# Designing a minibinder against an archaeal dephospho-CoA kinase

The target is the GTP-dependent dephospho-CoA kinase from unclassified Candidatus Bathyarchaeota.

Target sequence: MNPLPDRKVTPIRVLTPNLRKRLKSPLGVLIRGHPDRTVRRLKEIMDDECPTELVSVGDEVSKSMIERGIVPRVLIVDGKIMRKPVTPIRVDVDHVLRVRNPAGRITEDAFSGVREAFKMDGRVKVLVDGEEDLLTLPAILNAPPGSFVVYGQPREGIVLVRVTDEAKEMARRIVEEMEEKKD

Starting binder: MPKISYSEFLELLHRLARGARTAEDREAFVAQLRKFLSEEDAERLREKLRSGKLRQRDQYPFARAAARAQ

Predicted structure:
């Protein structure tokens, strides 16, 4: 008898169709426009509010910020971040944490990896095998209060989430509304 | 004390930290940044840089201090 394949007994959070529709709306302030405009606006807000830390979720927004001189402390990307010949920044990350996160889900592996990234003091890249967009929620939950979490809104611009107690509560409720699944 | 924004300070600090290879480079680093900081914060920056204890996370409090010292 062949052994059964390993199965994941750890609960996974899976988007429901209703929640998927709701999450098409921005979780924070939508800043519309081309990256030059959106990053310039982000700098203005950073200068007004002096956030605790900066976090990015998504390859394109991470690249846009880095190219324009804003380097997040924690970057959550799927490994498609393109090397930019203008500023090869090998010293820009101190740690790479690899997690698996299939589309439409948040795995315990991904939760744990994001949590660990925020415990580190260095610059951390969370490298996602799968899709990273839902990891905005663990990022909000684990980022220090007063931080900025920035993610891309396809075809529109970027979204700025101010990490307040209210934002953390919102993120917690969204995760709780996801369907728990066993494998 | 010259004015600098939070984001400008972070950019400057990141650029200078990449170039700080010798003790002289590190002192020039501090000299450039201290003009935006109080004496107390400038000394704190010098100590962290000299001891090798300046972490990426530490740069944000210095940027906030520089923006407030205007």
């Amino acid at each position: 008898m062949n052994p059964l394949p390993d199965r994941k007994v750890t609960p996974i959070r899976v988007l429901t169709p209703n929640l998927r529709k709701r999450l098409k709306s921005p979780l924070g302030v939508l800043i519309r426009g081309h990256p030059d405009r959106t990053v310039r606006r982000l700098k203005e807000i950073m200068d007004d509010e002096c956030p605790t830390e900066l976090v990015s979720v998504g390859d394109e927004v991470s690249k846009s910020m880095i190219e324009r001189g804003i380097v997040p402390r924690v970057l959550i990307v799927d490994g498609k971040i393109m090397r930019k010949p203008v500023t090869p920044i090998r010293v820009d990350v101190d740690h790479v944490l690899r997690v698996r996160n299939p589309a439409g889900r948040i795995t315990e592996d991904a939760f744990s990896g994001v949590r660990e990234a925020f415990k580190m003091d260095g610059r951390v890249k969370v490298l996602v095998d799968g899709e990273e967009d839902l990891l905005t929620l663990p990022a909000i939950l684990n980022a220090p209060p007063g931080s900025f979490v920035v993610y891309g809104q396809p075809r529109e611009g970027i979204v700025l989430v101010r990490v307040t107690d209210e934002a953390k509560e919102m993120a917690r409720r969204i995760v709780e509304e996801m369907e728990e699944k066993k494998d | 004390m010259p004015k600098i924004s939070y984001s400008e300070f972070l950019e400057l600090l990141h650029r200078l930290a990449r170039g700080a290879r010798t003790a002289e480079d590190r002192e020039a680093f501090v000299a450039q940044l201290r003009k935006f900081l109080s004496e107390e914060d400038a000394e704190r920056l010098r100590e962290k840089l000299r001891s090798g204890k300046l972490r990426q996370r530490d740069q944000y409090p210095f940027a906030r201090a520089a923006a407030r010292a205007q």

All structures and binding effects here are computed, and none of these binders has been made or tested.

## Round 1: R64Y

What happens when R64, in the binder's fourth helix, becomes tyrosine?

Result: The change is predicted to be tolerated, with no clear gain, so the starting design remains the template. R64 rests against target C50 and hydrogen-bonds to the backbone of target P51 and T52. Tyrosine keeps only the C50 contact, suggesting that those bonds are dispensable when a large ring takes arginine's place.

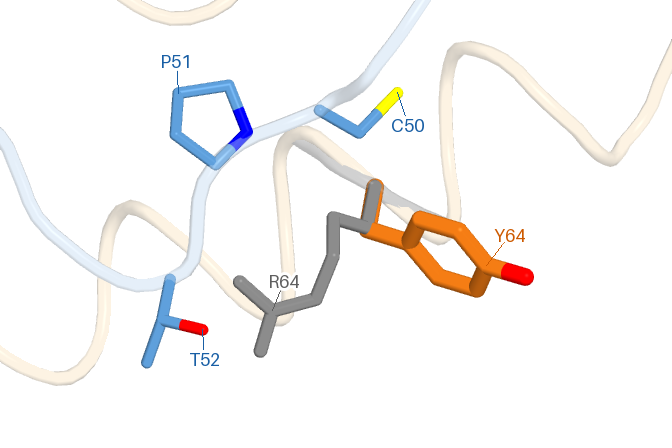
R64Y near target C50, P51 and T52, with the old side chain gray, the new one orange and target residues blue. These views use one predicted model apiece and draw its polar contacts as dashes; the description keeps to bonds found in a majority of the models.

## Round 2: S7G/R64Q

How does the binder fare with glycine at position 7, in its first helix, and glutamine at 64?

Result: It is predicted to bind far worse. Glycine keeps the backbone hydrogen bond to target D47 but loses serine's side-chain bond to it and the contact with target K43. Q64 stays against target C50, bonding to its backbone instead of that of P51 and T52. Glycine may also loosen the helix, though neither change is tested alone.

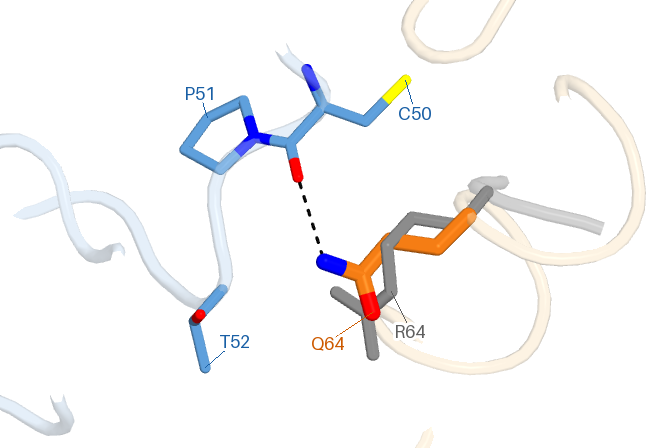
R64Q beside target C50, P51 and T52.

## Round 3: Y6H

Can histidine stand in for Y6 in the binder's first helix?

Result: The swap is predicted to be severely damaging, and the binder has no reliable placement on the target. Y6 nestles against target M46, C50 and P51, with hydrogen bonds to the P51 backbone and, through its own backbone, to D47. A smaller, more polar ring probably cannot fill this hydrophobic patch or reach as far as tyrosine's hydroxyl.

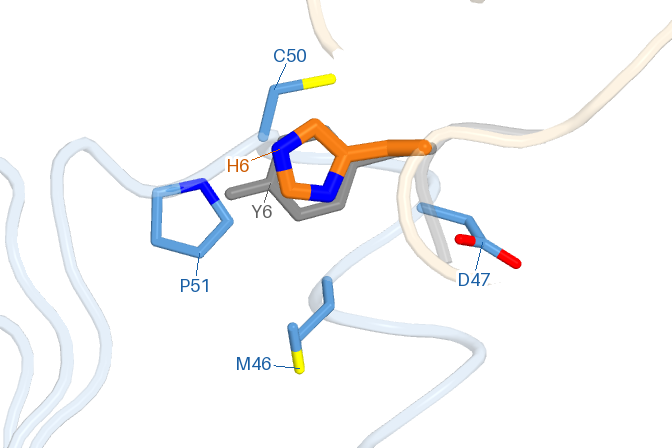
Y6H with target M46, D47, C50 and P51.

## Round 4: L10Y/Y60G

What follows from placing tyrosine at 10 in the first helix and glycine at 60 in the fourth?

Result: The pair is far inferior by the score, and its binding arrangement is uncertain. Binder L10 only grazes target M46 and L54, whereas Y60 lies across target T52, E53, L54 and R73 and hydrogen-bonds to the R73 backbone. Removing that ring is a plausible cause, but crowding at position 10 could also contribute.

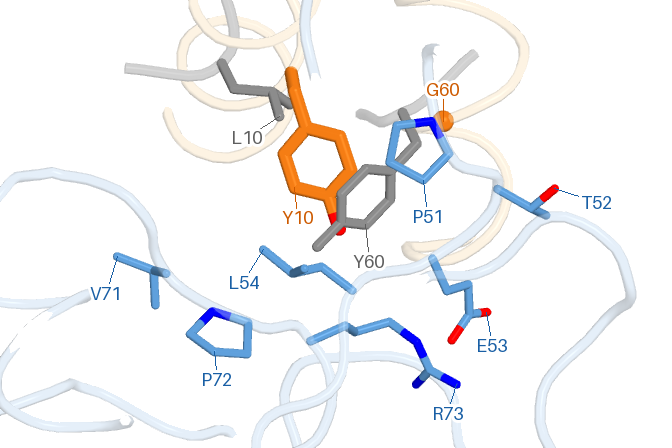
Y60G and L10Y near target T52, E53, L54 and R73.

## Round 5: L10M/E11R

How do methionine and arginine do at these neighboring positions in the first helix?

Result: Together they are expected to hurt greatly. M10 has no lasting contact with the target. Binder E11 forms a salt bridge with target K43 and leans on G69, while R11 loses the bridge and only brushes G69. A positive charge near K43 may be unfavorable, although its effect cannot be separated from that of M10.

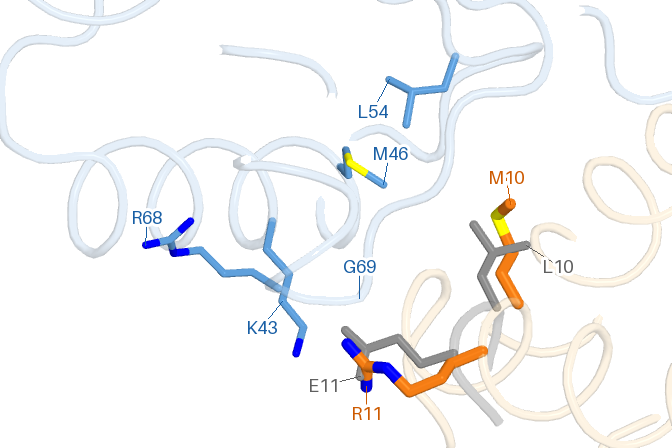
E11R and L10M near target K43, M46, L54 and G69.

## Round 6: Y6M/Q56E

What is the effect of methionine at 6 together with glutamate at 56, in the fourth helix?

Result: This variant is predicted to bind much worse. M6 still touches target C50 and P51, but lacks tyrosine's M46 contact and hydrogen bonds. E56 turns glutamine's hydrogen bond with target R123 into a salt bridge, while binder Y60 loses its bond to the target R73 backbone. Given round 3, the loss of Y6 is the likelier cause.

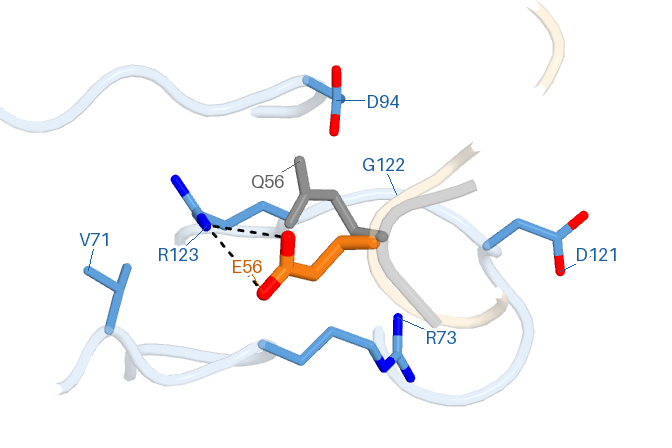
Q56E among target R73, D121, G122 and R123.

## Round 7: H14Q

What does glutamine do in place of H14, further along the first helix?

Result: The change is predicted to be neutral, and the template stays. H14 sits against target V71 and hydrogen-bonds to R123, while glutamine only skims both. Histidine's contacts therefore seem to add little here.

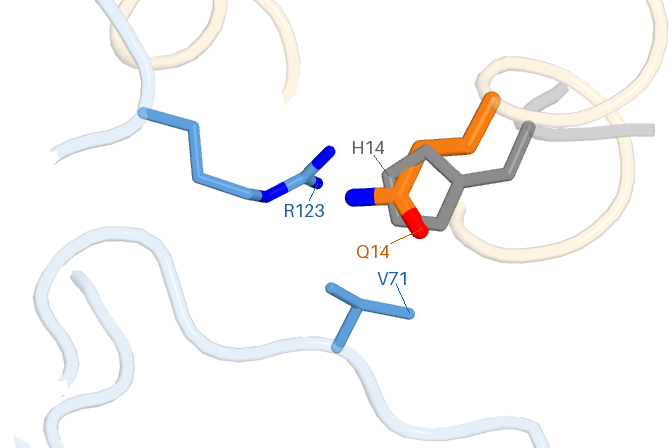
H14Q beside target V71 and R123.

## Round 8: Q56E

How does glutamate at 56 fare alone?

Result: It is predicted to be advantageous, and this design becomes the template. Like glutamine, E56 lies against target G122 and R123. It also reaches R73, makes a backbone-to-backbone hydrogen bond with D121 and forms a salt bridge with R123. A negative charge likely suits this spot between target arginines, even though binder R18 now sits close to the like-charged R123. The outcome further implicates Y6M in round 6.

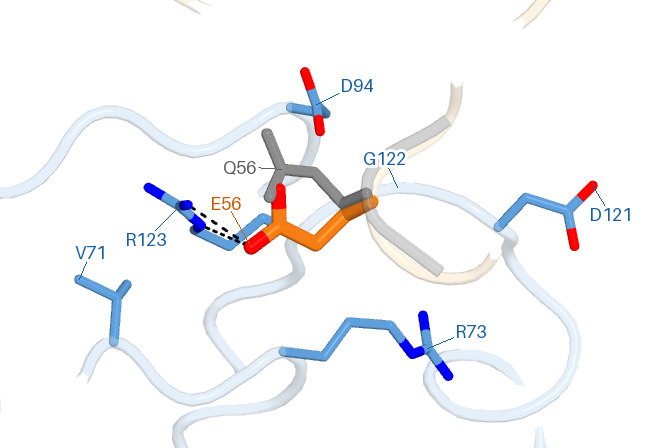
Q56E with target R73, D121, G122 and R123.

## Round 9: E11D/Y60F

What comes of shortening the acid at 11 and removing the hydroxyl at 60?

Result: The pair is plainly inferior by the score. D11 scarcely reaches target G69, which E11 rests against. F60 keeps the ring's contacts with target T52, E53, L54 and R73, and binder H14 gains a hydrogen bond to target R123. These contacts do not clearly explain the decline, and either change could be responsible.

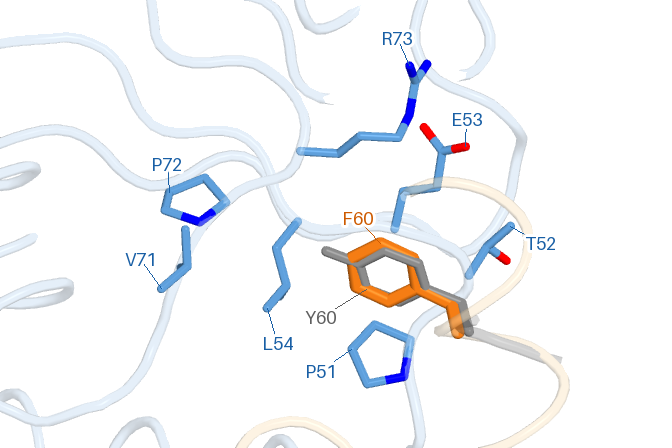
Y60F alongside target T52, E53, L54 and R73.

## Round 10: S7T

What does threonine's extra methyl group do at binder position 7?

Result: It is expected neither to help nor to hurt, so serine stays. T7 preserves the hydrogen bonds to target D47 and fits against K43, M46, D47 and I70. Binder E11 regains its salt bridge with target K43, but binder Y60 loses touch with target L54. The added contacts bring no net predicted benefit.

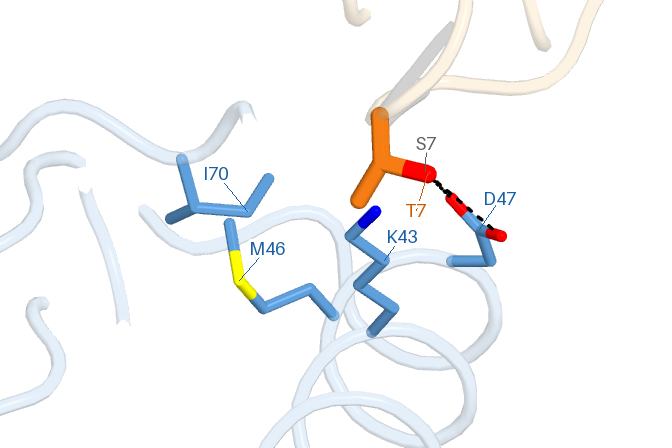
S7T with target K43, M46, D47 and I70.

## Round 11: S7H

How does a histidine ring fare at the same position?

Result: Histidine is predicted to be tolerated, without displacing the template. H7 also hydrogen-bonds to target D47 through both backbone and side chain, and lies against K43, D47 and I70. The site apparently accepts several sizes of side chain when those bonds survive.

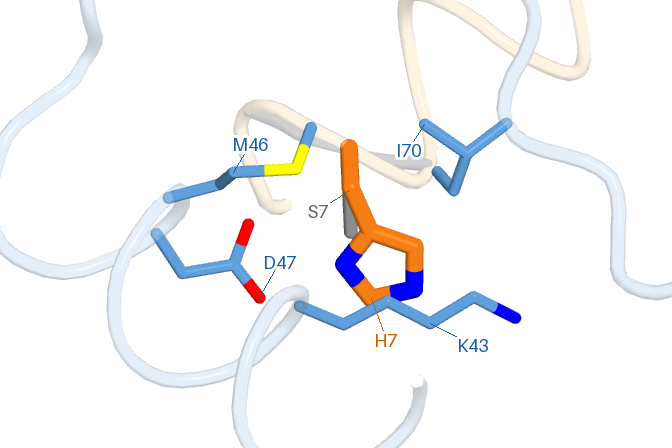
S7H with target K43, M46, D47 and I70.

## Round 12: S7K/H14S

What happens with lysine at 7 and serine at 14, both in the first helix?

Result: The combination is predicted to be highly damaging, with no dependable model of the complex. In the template, S7 bonds to target D47, while H14 only brushes target V71 and R123. Lysine might be repelled by target K43 or disturb the D47 bonds, but H14S could share the blame.

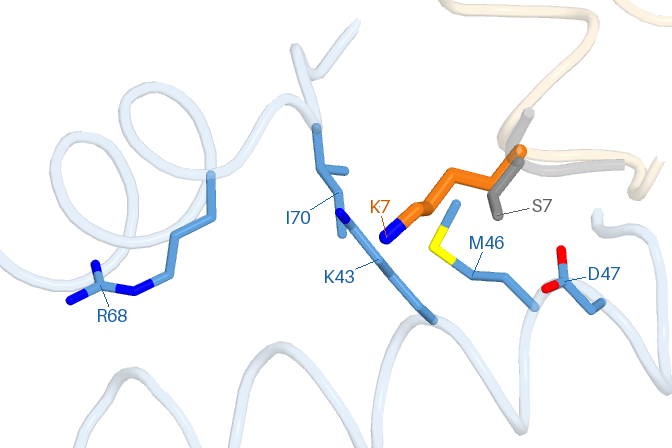
S7K laid onto the earlier design's pose, near target K43, M46, D47 and I70.

## Round 13: H14Q/R55Y

How does glutamine at 14 do alongside tyrosine at 55, in the loop before the fourth helix?

Result: The design is superior by the score and becomes the template, retaining E56. Q14 hydrogen-bonds to the backbone of target V71, which histidine only grazes. Y55 rests against target D121 just as arginine does, and binder R18 settles against target R123. H14Q alone is neutral in round 7, but that template lacks E56, so the gain could come from either change or both.

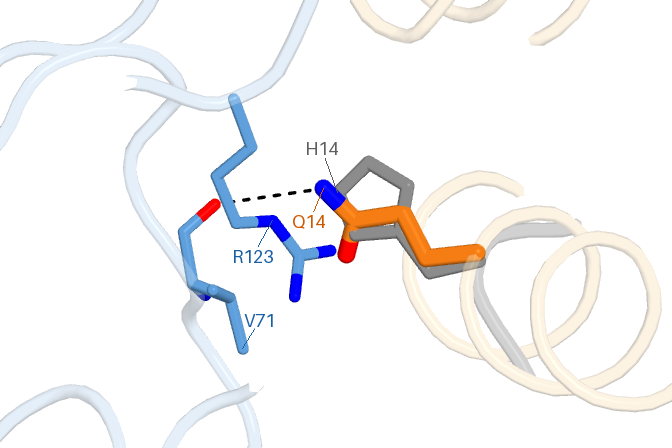
H14Q near target V71 and R123.

## Round 14: R18H/E56H

What is the effect of histidines at 18 in the first helix and 56 in the fourth?

Result: They are expected to hurt substantially. R18 forms a salt bridge with target D94, which H18 trades for a hydrogen bond to D92. H56 hydrogen-bonds to target R123 but gives up the salt bridge, the backbone bond to D121 and the contacts with R73 and G122. Lost charge pairing is a likely explanation, though the share of each change is unknown.

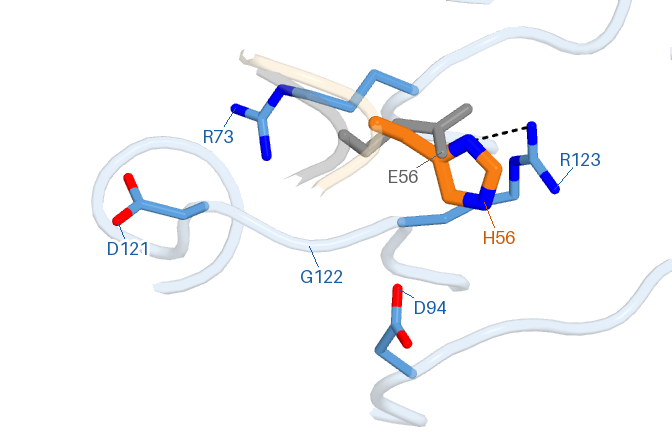
E56H among target R73, D94, D121, G122 and R123.

## Round 15: S7T/Q59L

How does threonine at 7 combine with leucine at 59, in the fourth helix?

Result: The variant is predicted to bind about as well as the template, which is kept. T7 again holds target D47 and adds contacts with K43, M46 and I70. Neither glutamine nor leaucine at 59 consistently meets the target, so that position probably matters little to the interface.

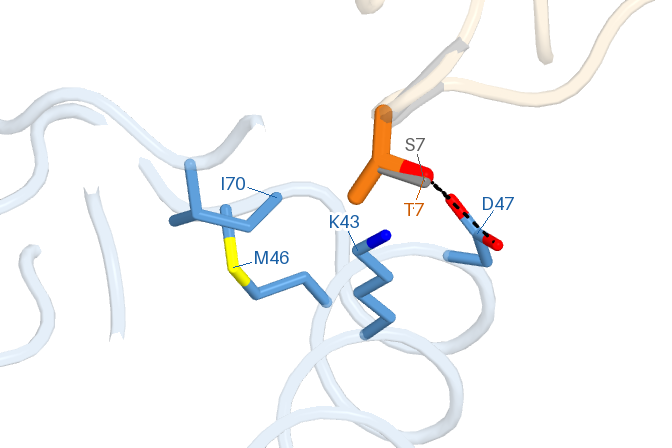
S7T next to target K43, M46, D47 and I70.

## Round 16: A67V

What does valine do in place of A67, late in the fourth helix?

Result: The change is predicted to be neutral and is not carried forward. Valine sits against target C50, which alanine only just reaches, while binder R18 loses its close contact with target R123. Extra bulk at this edge seems to offer little.

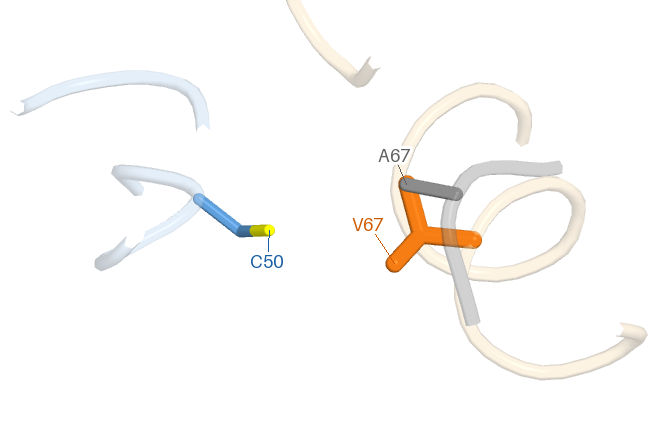
A67V beside target C50.

## What this target wants from a binder

The best design is the template from round 13, carrying H14Q/R55Y/Q56E. It is predicted to bind far better than the starting binder, with a confidently modelled interface.

Final binder: MPKISYSEFLELLQRLARGARTAEDREAFVAQLRKFLSEEDAERLREKLRSGKLYERDQYPFARAAARAQ

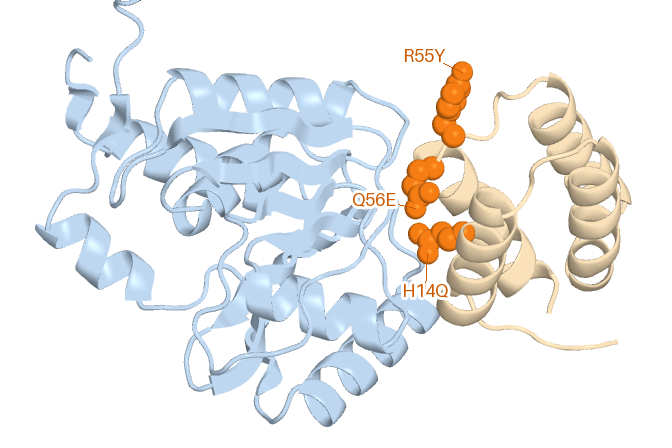
The whole final complex, with the target pale blue, the binder pale orange and side chains that differ from the start as orange spheres.

In the binder's first helix, the predictions favor tyrosine at 6 against target M46, C50 and P51, and a side chain at 7 that hydrogen-bonds to target D47, whether serine, threonine or histidine. Binder S5 also bonds to D47. Glutamate at 11 and arginine at 18, the partner of target D94, are best retained, although both are replaced only in pairs. Q14 and Y55 are favored together.

In the fourth helix, the clearest preference is for glutamate at 56, facing target R123. Binder R57 forms salt bridges with target E53 and D121 and appears central, but is never varied. Tyrosine is favored at 60, across target T52, E53, L54 and R73, while positions 59, 64 and 67 show some latitude.

The predictions argue against replacing Y6 with histidine or methionine. On the weaker evidence of paired changes, they also discourage glycine at 7 or 60, positive side chains near target K43, and giving up the salt bridges at 18 and 56. Additional contacts alone do not ensure better predicted binding.